The target was Peptidase B from Enterobacterales: MTTETMQITLSHQPADARWGEKALLSTNNDGITIHLTGNGKLGAIQRAARKIDGQGIRQVTLAGEGWGLEQSWAFWQGFRGPKGQRSVEWPQLSADDRQELDRRLKIVDWVRDTINMPAEDLGPEQLRPAPLT

The starting binder was this nanobody, numbered sequentially along its chain: QVQLQESGGGLVQAGGSLRLSCAASRSLGLLNYMNWYRQPPGMQRELVATIDVIANTNYADSVKGRFTISRDRARNTVYLQMNSLKPEDTGVYYCNANVKWSRSSPVEDYWGQGTQVTVSS

Here is the predicted structure of the unmutated complex.
């Protein structure tokens, strides 16, 4: 499968002055960077992810340094939205951390964590019941 | 193969407003910037405003606070709202897109034909 995703990286440096030193997000030729220069870095990741989802970006890769379990989970909390398909290629996590991430994701299987699976390939055993609204 | 078509230019009195539109003939892919340039009479084309895929914007100092760039992804359209217009805003306004069709592809550059904006005193 050759699916292009938006690469999302983290940086502890401010964005280029062109965008202002307090810009939360910037773009470049490789994707989007979240700039973690203030307090509450997990909250900043969540807010950045919400903005990315709000622009209609549905397929992302969490790339580069700094994506641990809590950062990845914070991103998901902002990236998940109303019902619909979303895809995240998760970072390399330890086996324990990945198991914990999968446990947290269980209730939201409908958004489809598709690291190695296209959305249209979901069979009955991969689906969970739709959440009751 | 992207075609950009500007509209919304015209003659307006100083202090007035115009809204320019730029319709793209197709979706621009994953990574892109949409830009407005202008070329005043007898001068070089200059960048006025830019917007990226996450709706971050940047403006030339001469238009900050008066101009707003925005986009509607569903319509493949970018807008320039121009308020408090001045005679020095007169020029041909061009829509421009910088697009990478894949992460491994070079940046491609697309231009519209331009729309005239004339601000009378």
């Amino acid at each position: 499968m050759t699916t292009e995703t938006m690469q999302i990286t983290l940086s502890h440096q401010p964005a280029d002055a062109r965008w202002g030193e307090k810009a939360l997000l910037s773009t470049n030729n490789d994707g989007i960077t979240i700039h973690l220069t203030g307090n509450g870095k997990l909250g900043a990741i969540q807010r950045a992810a919400r903005k990315i989802d709000g622009q209609g970006i549905r397929q992302v890769t969490l790339a580069g340094e700094g994506w641990g379990l809590e950062q990845s989970w914070a991103f998901w909390q902002g990236f998940r939205g109303p019902k619909g398909q979303r895809s995240v290629e998760w970072p390399q996590l330890s086996a324990d951390d990945r198991q914990e991430l999968d446990r947290r994701l269980k209730i939201v299987d409908w958004v489809r964590d598709t690291i190695n699976m296209p959305a249209e390939d979901l069979g009955p055993e991969q689906l969970r019941p739709a959440p009751l609204t | 193969q992207v075609q950009l078509q500007e509209s919304g230019g015209g003659l307006v009195q100083a202090g007035g407003s115009l809204r320019l539109s730029c319709a793209a003939s197709r979706s621009l892919g994953l990574l892109n910037y949409m830009n407005w340039y202008r070329q005043p009479p007898g001068m070089q084309r200059e960048l006025v405003a830019t917007i990226d895929v996450i709706a971050n914007t940047n403006y030339a100092d001469s238009v900050k606070g008066r101009f707003t760039i925005s986009r509607d992804r569903a319509r493949n359209t970018v807008y320039l709202q121009m308020n408090s217009l001045k005679p020095e805003d007169t020029g041909v306004y061009y829509c421009n897109a910088n697009v990478k069709w894949s992460r491994s592809s070079p940046v491609e550059d697309y231009w519209g034909q331009g729309t005239q904006v004339t601000v009378s005193s």

All structures here were predicted, and every verdict on binding was computed from their interfaces rather than measured.

Round 1 evaluated aspartate 52 to leucine in the binder's CDR2 loop, and predicted binding was far weaker than for the starting design, which served as the template. Asp52 had rested against the target's Thr27 and hydrogen-bonded to it. Leucine is similar in size, but its side chain cannot form that bond, a likely reason for the drop. The variant could not be placed reliably on the target, so its contacts were unknown.

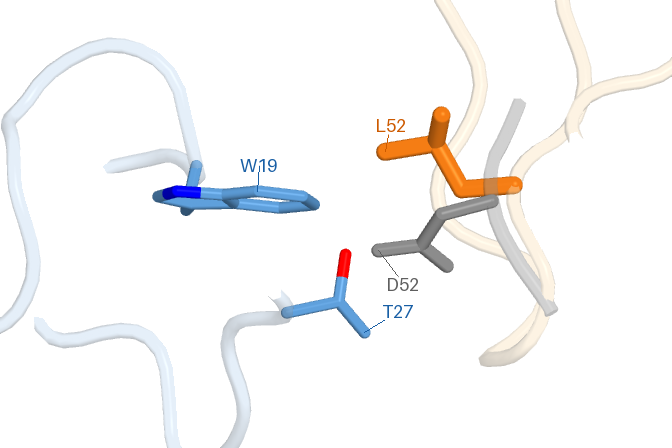
Aspartate 52 to leucine near target Trp19 and Thr27, with the old side chain in gray, the new one in orange and target residues in blue. In every panel, a dashed line is a polar contact in that particular model; the description keeps to bonds found in a majority of the models.

In round 2, leucine 30 to isoleucine in CDR1, the modelled grip neither tightened nor loosened appreciably. Leu30 had touched the target's Glu4, Thr5 and Met6, while Ile30 reached only the first two. The binder's Tyr33 also left target Trp19, and its Asn58 lost a hydrogen bond to the target's Arg18 backbone. These losses seemed tolerable, but the template stayed unchanged.

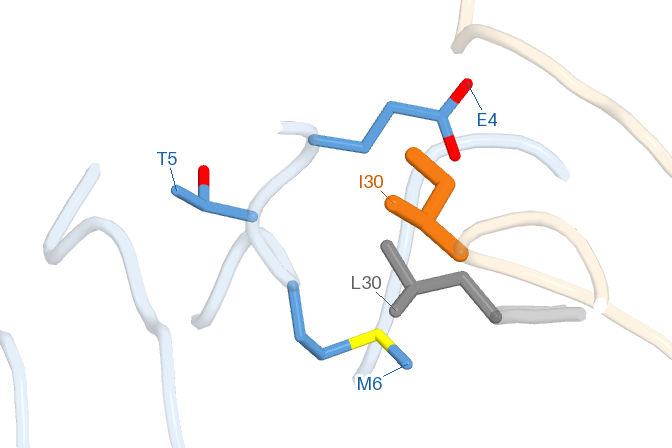
Leucine 30 to isoleucine beside target Glu4, Thr5 and Met6.

As for round 3, asparagine 56 to aspartate in CDR2, the nanobody ended up with worse predicted binding. Asn56 had lain against target Trp19 and hydrogen-bonded to Lys51 and the Leu25 backbone. A negative charge might seem attractive near lysine, but aspartate lacks the amide's hydrogen-bond donor, which the backbone may have needed. No dependable model of the complex emerged to check that idea.

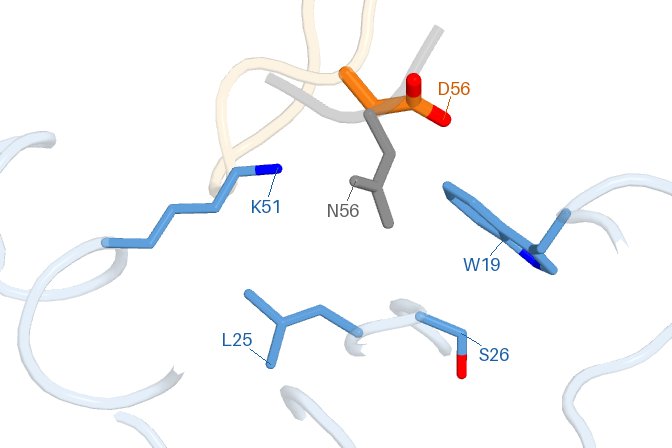
Asparagine 56 to aspartate near target Trp19, Leu25 and Lys51.

With leucine 31 to isoleucine in CDR1, round 4's binder was expected to bind more avidly, and it became the template. The side chain kept its contact with target Gly31 and traded Met6 for Asp30. Target Thr27 gained a contact with binder Val53 while losing one with Ile54 and a hydrogen bond with Tyr33, and binder Arg103 reached target Glu4. Branching closer to the backbone may have suited this target loop and subtly reseated the nanobody.

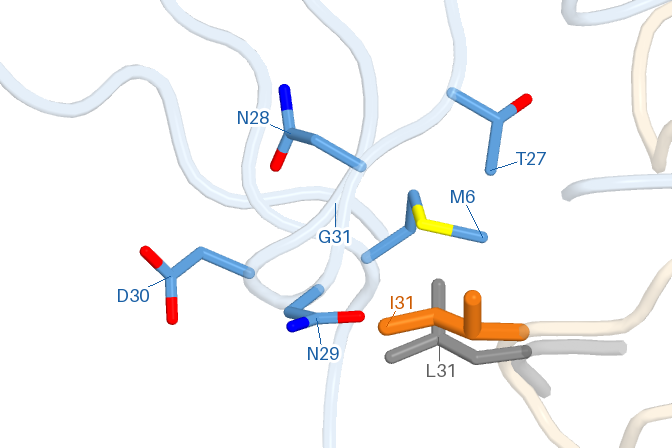
Leucine 31 to isoleucine beside target Met6, Asp30 and Gly31.

Once the binder acquired isoleucine 54 to valine in round 5, the complex was predicted to be more stable, and this CDR2 replacement was carried forward too. Ile54 had leaned on Leu25, Ser26 and Ile32 in the target's strands. Valine, one carbon smaller, gave up the polar Ser26 but held both hydrophobic partners, perhaps fitting more comfortably against them.

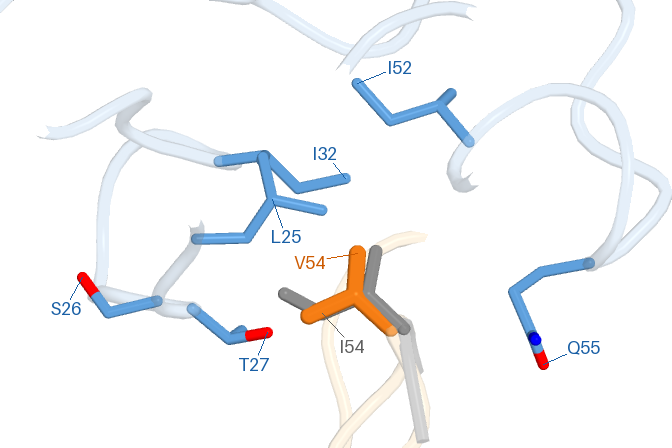
Isoleucine 54 to valine against target Leu25, Ser26 and Ile32.

Following tyrosine 33 to lysine and valine 54 to tyrosine in round 6, the complex showed severely impaired binding in the prediction. Tyr33, in CDR1, had contacted target Trp19 and Thr27 and bonded to the latter's backbone, while Val54 had met Leu25 and Ile32. The variant found no convincing binding position. Exchanging a ring for a charge, crowding the strands, or both could have been responsible.

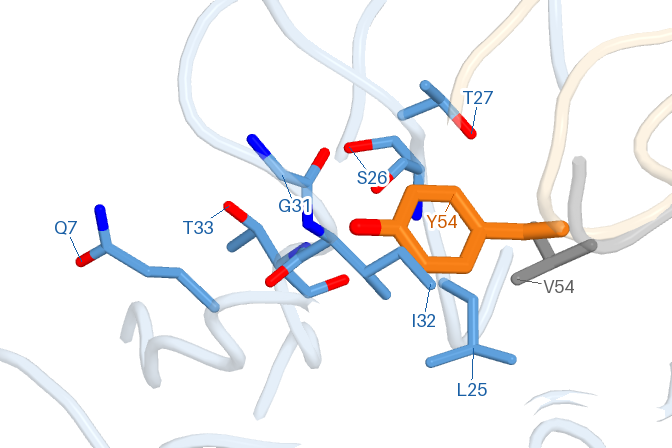
Valine 54 to tyrosine, laid onto the earlier design's pose, near target Leu25, Thr27 and Ile32.

Round 7 tested valine 54 to alanine, and this binder was computed to bind more weakly than the template. Ala54 still touched target Leu25 but fell short of Ile32. Binder Asp52 also lost contact with target Trp19, and Asn58 its bond to the Arg18 backbone. With both isoleucine and alanine behind valine, the site appeared to prefer an intermediate hydrophobic side chain.

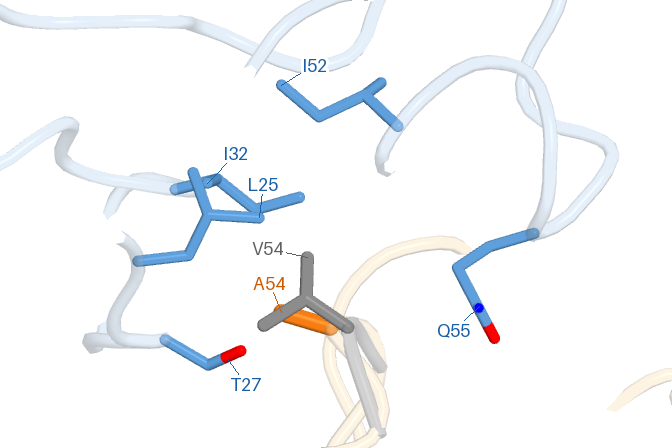
Valine 54 to alanine near target Leu25 and Ile32.

In round 8, isoleucine 31 to alanine plus arginine 103 to threonine, the predicted grip loosened sharply. Arg103, in CDR3, had lain along target Glu4, Gln7 and Asp30, with a salt bridge to Glu4 and backbone-mediated hydrogen bonds to Glu4 and Thr5. Ile31 had covered target Asp30 and Gly31. Shortening both probably stripped too much from this patch, although the variant's placement was uncertain and the two effects could not be separated.

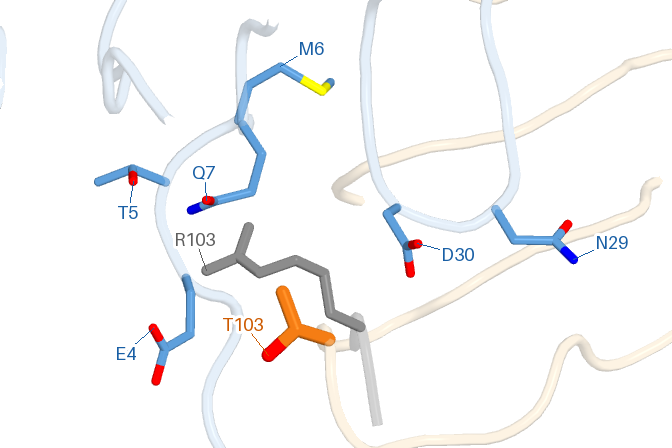
Arginine 103 to threonine near target Glu4, Thr5, Gln7 and Asp30.

As for round 9, tyrosine 33 to histidine with arginine 103 to asparagine, the nanobody ended up binding worse in the model. His33 kept contact with target Thr27 but lost Trp19 and the backbone hydrogen bond. Asn103 only grazed target Thr5 and Gln7, and the salt bridge was gone. Among other shifts, binder Asp52 lost its bond to the Thr27 backbone. Either smaller side chain could have contributed.

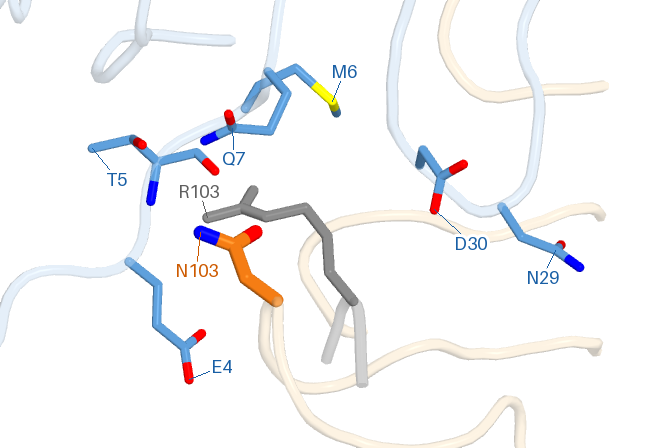
Arginine 103 to asparagine beside target Glu4, Thr5 and Gln7.

With asparagine 56 to tyrosine and serine 102 to tyrosine, round 10's binder was expected to bind far less avidly. Yet Tyr56 retained target Trp19 and the Leu25 backbone bond, adding contact with Ala23 and Leu25 and a bond to the Leu24 backbone. In CDR3, Tyr102 settled against target Glu4, which serine had only brushed. These contacts did not explain the drop. Losses elsewhere, including binder Asp52's bond to the target's Thr27 backbone, suggested that the added bulk may have disturbed the fit.

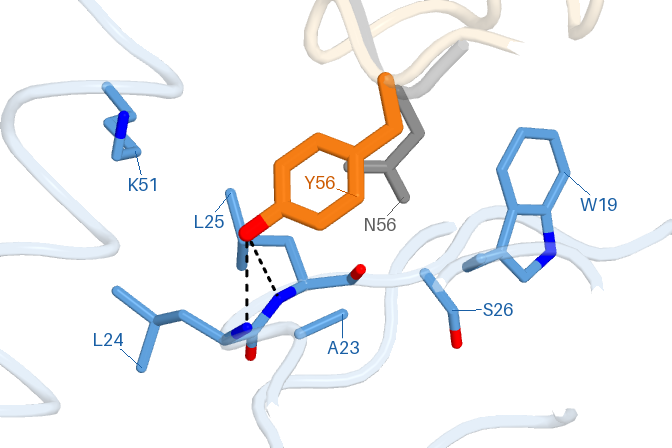
Asparagine 56 to tyrosine among target Trp19, Ala23, Leu24 and Leu25.

When the binder took on asparagine 56 to leucine in round 11, the modelled complex was less stable. Leu56 still sat against target Trp19 but made no hydrogen bond to the Leu25 backbone. Binder Asp52 slipped off Trp19, and Asn58 lost its bond to target Arg18. Hydrophobic contact alone apparently could not substitute for the compact amide.

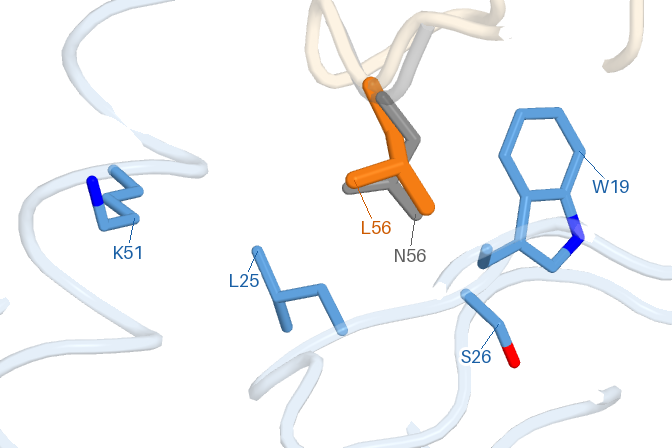
Asparagine 56 to leucine beside target Trp19 and Leu25.

Following aspartate 52 to tyrosine in round 12, predicted binding was greatly impaired. In the template, Asp52 had touched target Trp19 and Thr27 and hydrogen-bonded to both the side chain and backbone of that threonine. Like leucine earlier, tyrosine gave no trustworthy bound structure. Its hydroxyl can form hydrogen bonds, but on the end of a large ring it probably could not reproduce aspartate's short-range geometry.

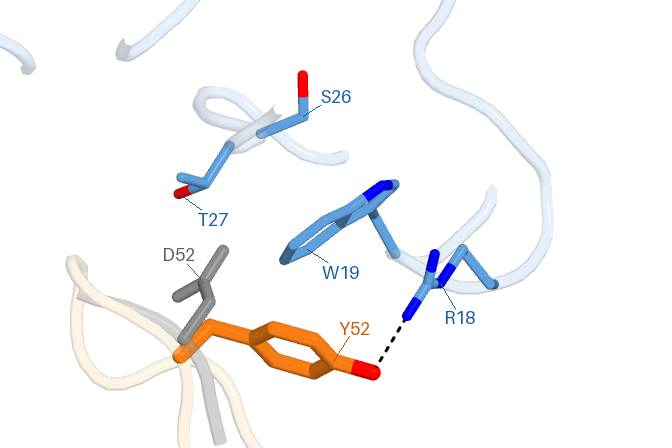
Aspartate 52 to tyrosine near target Arg18, Trp19 and Thr27.

Round 13 evaluated tyrosine 33 to phenylalanine together with arginine 103 to tyrosine. This binder was predicted to bind more strongly and became the template. Phe33 kept target Trp19 and Thr27 without the backbone hydrogen bond. Tyr103 gave up the salt bridge and backbone bond with target Glu4, but still covered Glu4, Gln7 and Asp30, and bonded to the backbone of Gln7 as well as Thr5. Some contacts elsewhere disappeared, including binder Ile31's with target Asp30. Aromatic packing may have outweighed the losses, though neither replacement could be credited alone.

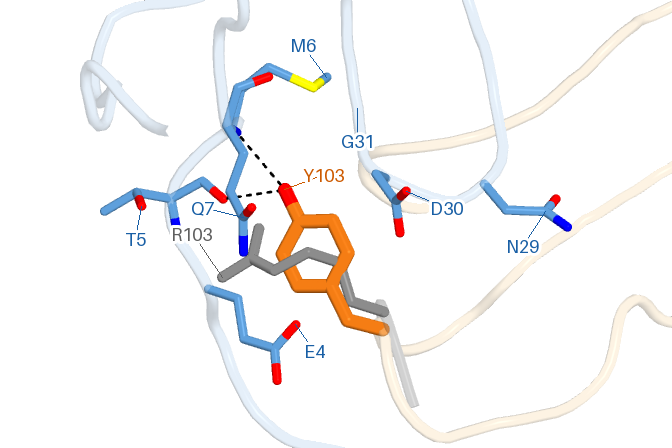
Arginine 103 to tyrosine against target Glu4, Thr5, Gln7 and Asp30.

The computed grip of round 14's variant, tyrosine 103 to proline, loosened. Proline only skimmed target Glu4, losing Gln7, Asp30 and the hydrogen bonds to the target backbone. Its small, rigid ring presumably could not span the surface that tyrosine had covered, and binder Asp52's return to target Trp19 did not compensate.

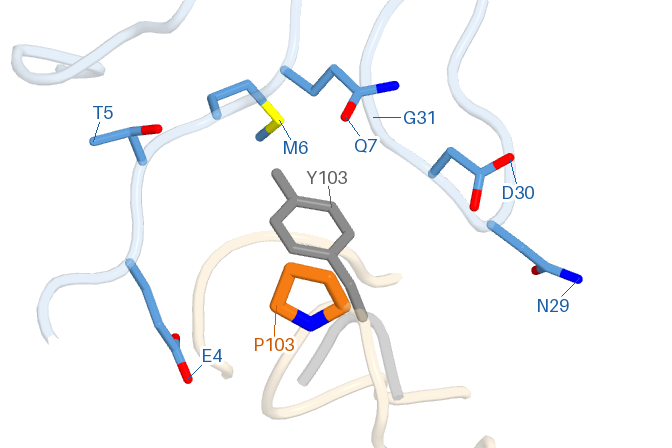
Tyrosine 103 to proline near target Glu4, Gln7 and Asp30.

As for round 15, serine 104 to arginine with valine 107 to isoleucine, the nanobody was predicted to bind about as well as before. Neither residue at CDR3 position 104 engaged the target consistently, and Ile107, like valine, merely brushed target Asn29. The extra charge and bulk seemed too peripheral to matter, and the template was retained.

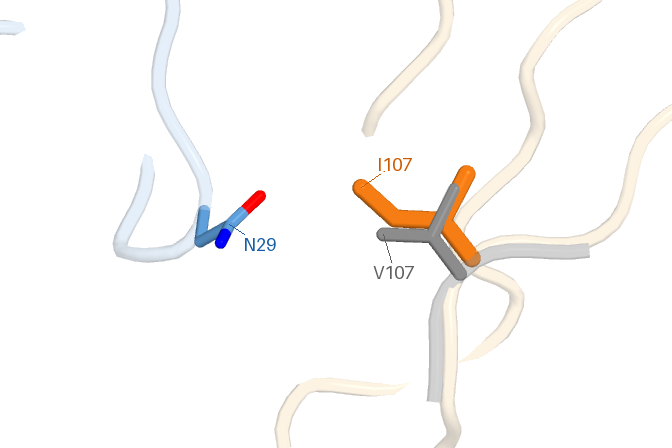
Valine 107 to isoleucine near target Asn29.

With arginine 26 to lysine in CDR1, round 16's binder was expected to hold the target much as before, and the replacement was not kept. Neither positive side chain made lasting contact. As in the previous round, binder Asn58 regained its bond to the target's Arg18 backbone without evident benefit, suggesting that this bond counted for little.

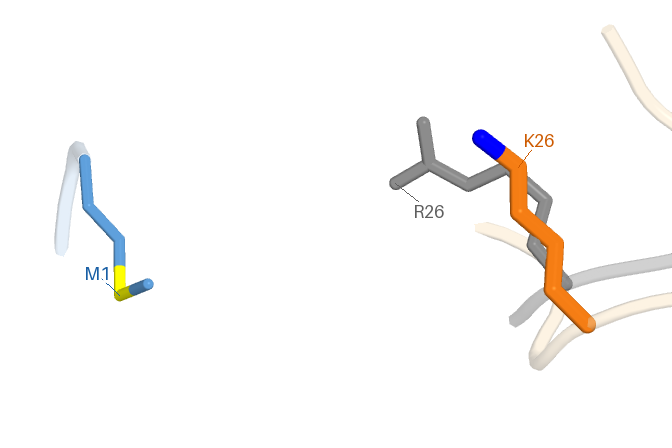
Arginine 26 to lysine, shown with target Met1.

After the binder acquired tyrosine 103 to glycine in round 17, the complex was predicted to be less stable. Gly103 kept only a glancing contact with target Glu4, although binder Ile31 recovered target Asp30. Flexible glycine and rigid proline had lost the same interactions, which pointed to the missing tyrosine side chain more than to loop stiffness.

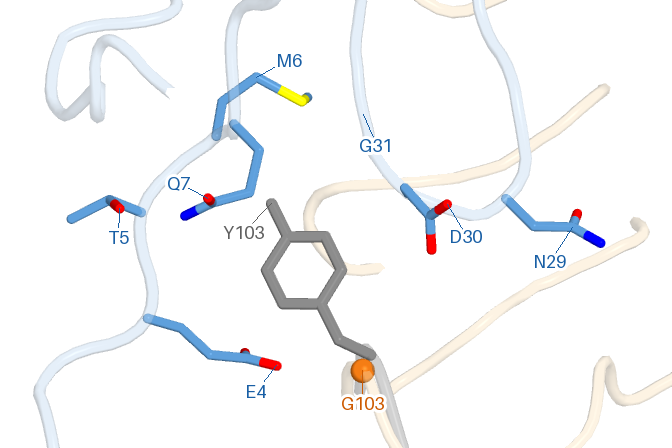
Tyrosine 103 to glycine near target Glu4, Gln7 and Asp30.

Following arginine 26 to tyrosine in round 18, the complex showed essentially unchanged predicted binding, and the template stood. The ring found no stable partner on the target, just as arginine and lysine had not, consistent with a position outside the working interface.

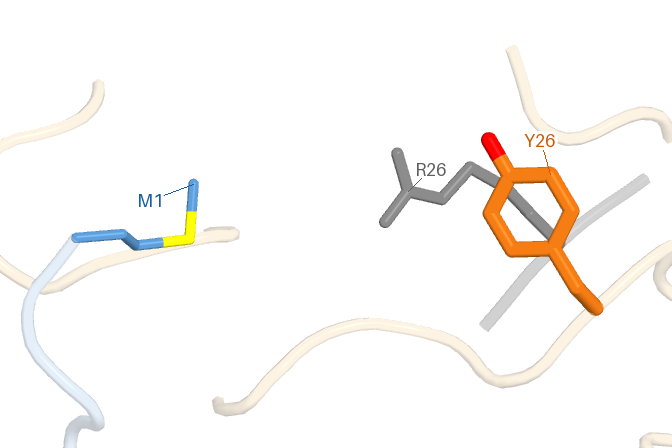
Arginine 26 to tyrosine, shown with target Met1.

The best design overall carried leucine 31 to isoleucine, tyrosine 33 to phenylalanine, isoleucine 54 to valine and arginine 103 to tyrosine. It had a confidently modelled interface and was predicted to bind far better than the starting nanobody.

Its sequence was: QVQLQESGGGLVQAGGSLRLSCAASRSLGLINFMNWYRQPPGMQRELVATIDVVANTNYADSVKGRFTISRDRARNTVYLQMNSLKPEDTGVYYCNANVKWSYSSPVEDYWGQGTQVTVSS

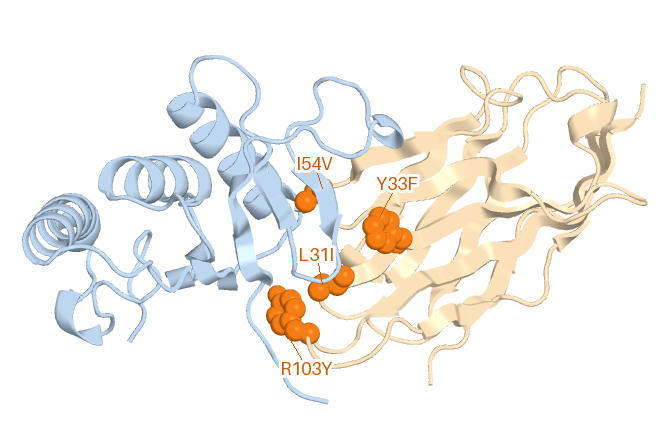
The whole final complex, with the target in pale blue, the binder in pale orange and side chains that differ from the start as orange spheres.

For this target, the predictions favored a CDR2 of compact side chains matched to the strands. That meant aspartate at binder position 52 to hydrogen-bond with target Thr27, valine at 54 against Leu25 and Ile32, and asparagine at 56 to meet Trp19 and the Leu25 backbone. Around that core, they favored isoleucine at 31 beside target Gly31, and two aromatics introduced together: phenylalanine at 33 on target Trp19 and Thr27, and tyrosine at 103 across target Glu4, Gln7 and Asp30.

The changes to avoid, by the same predictions, were leucine or tyrosine at binder position 52, aspartate or leucine at 56, alanine at 54, and residues too short to reach the target from 103. Paired replacements that put tyrosine at 54 or 56 also fared badly, while those at 26, 30, 104 and 107 made little difference. Side chains of the right size and hydrogen-bonding ability appeared to matter more than added contact.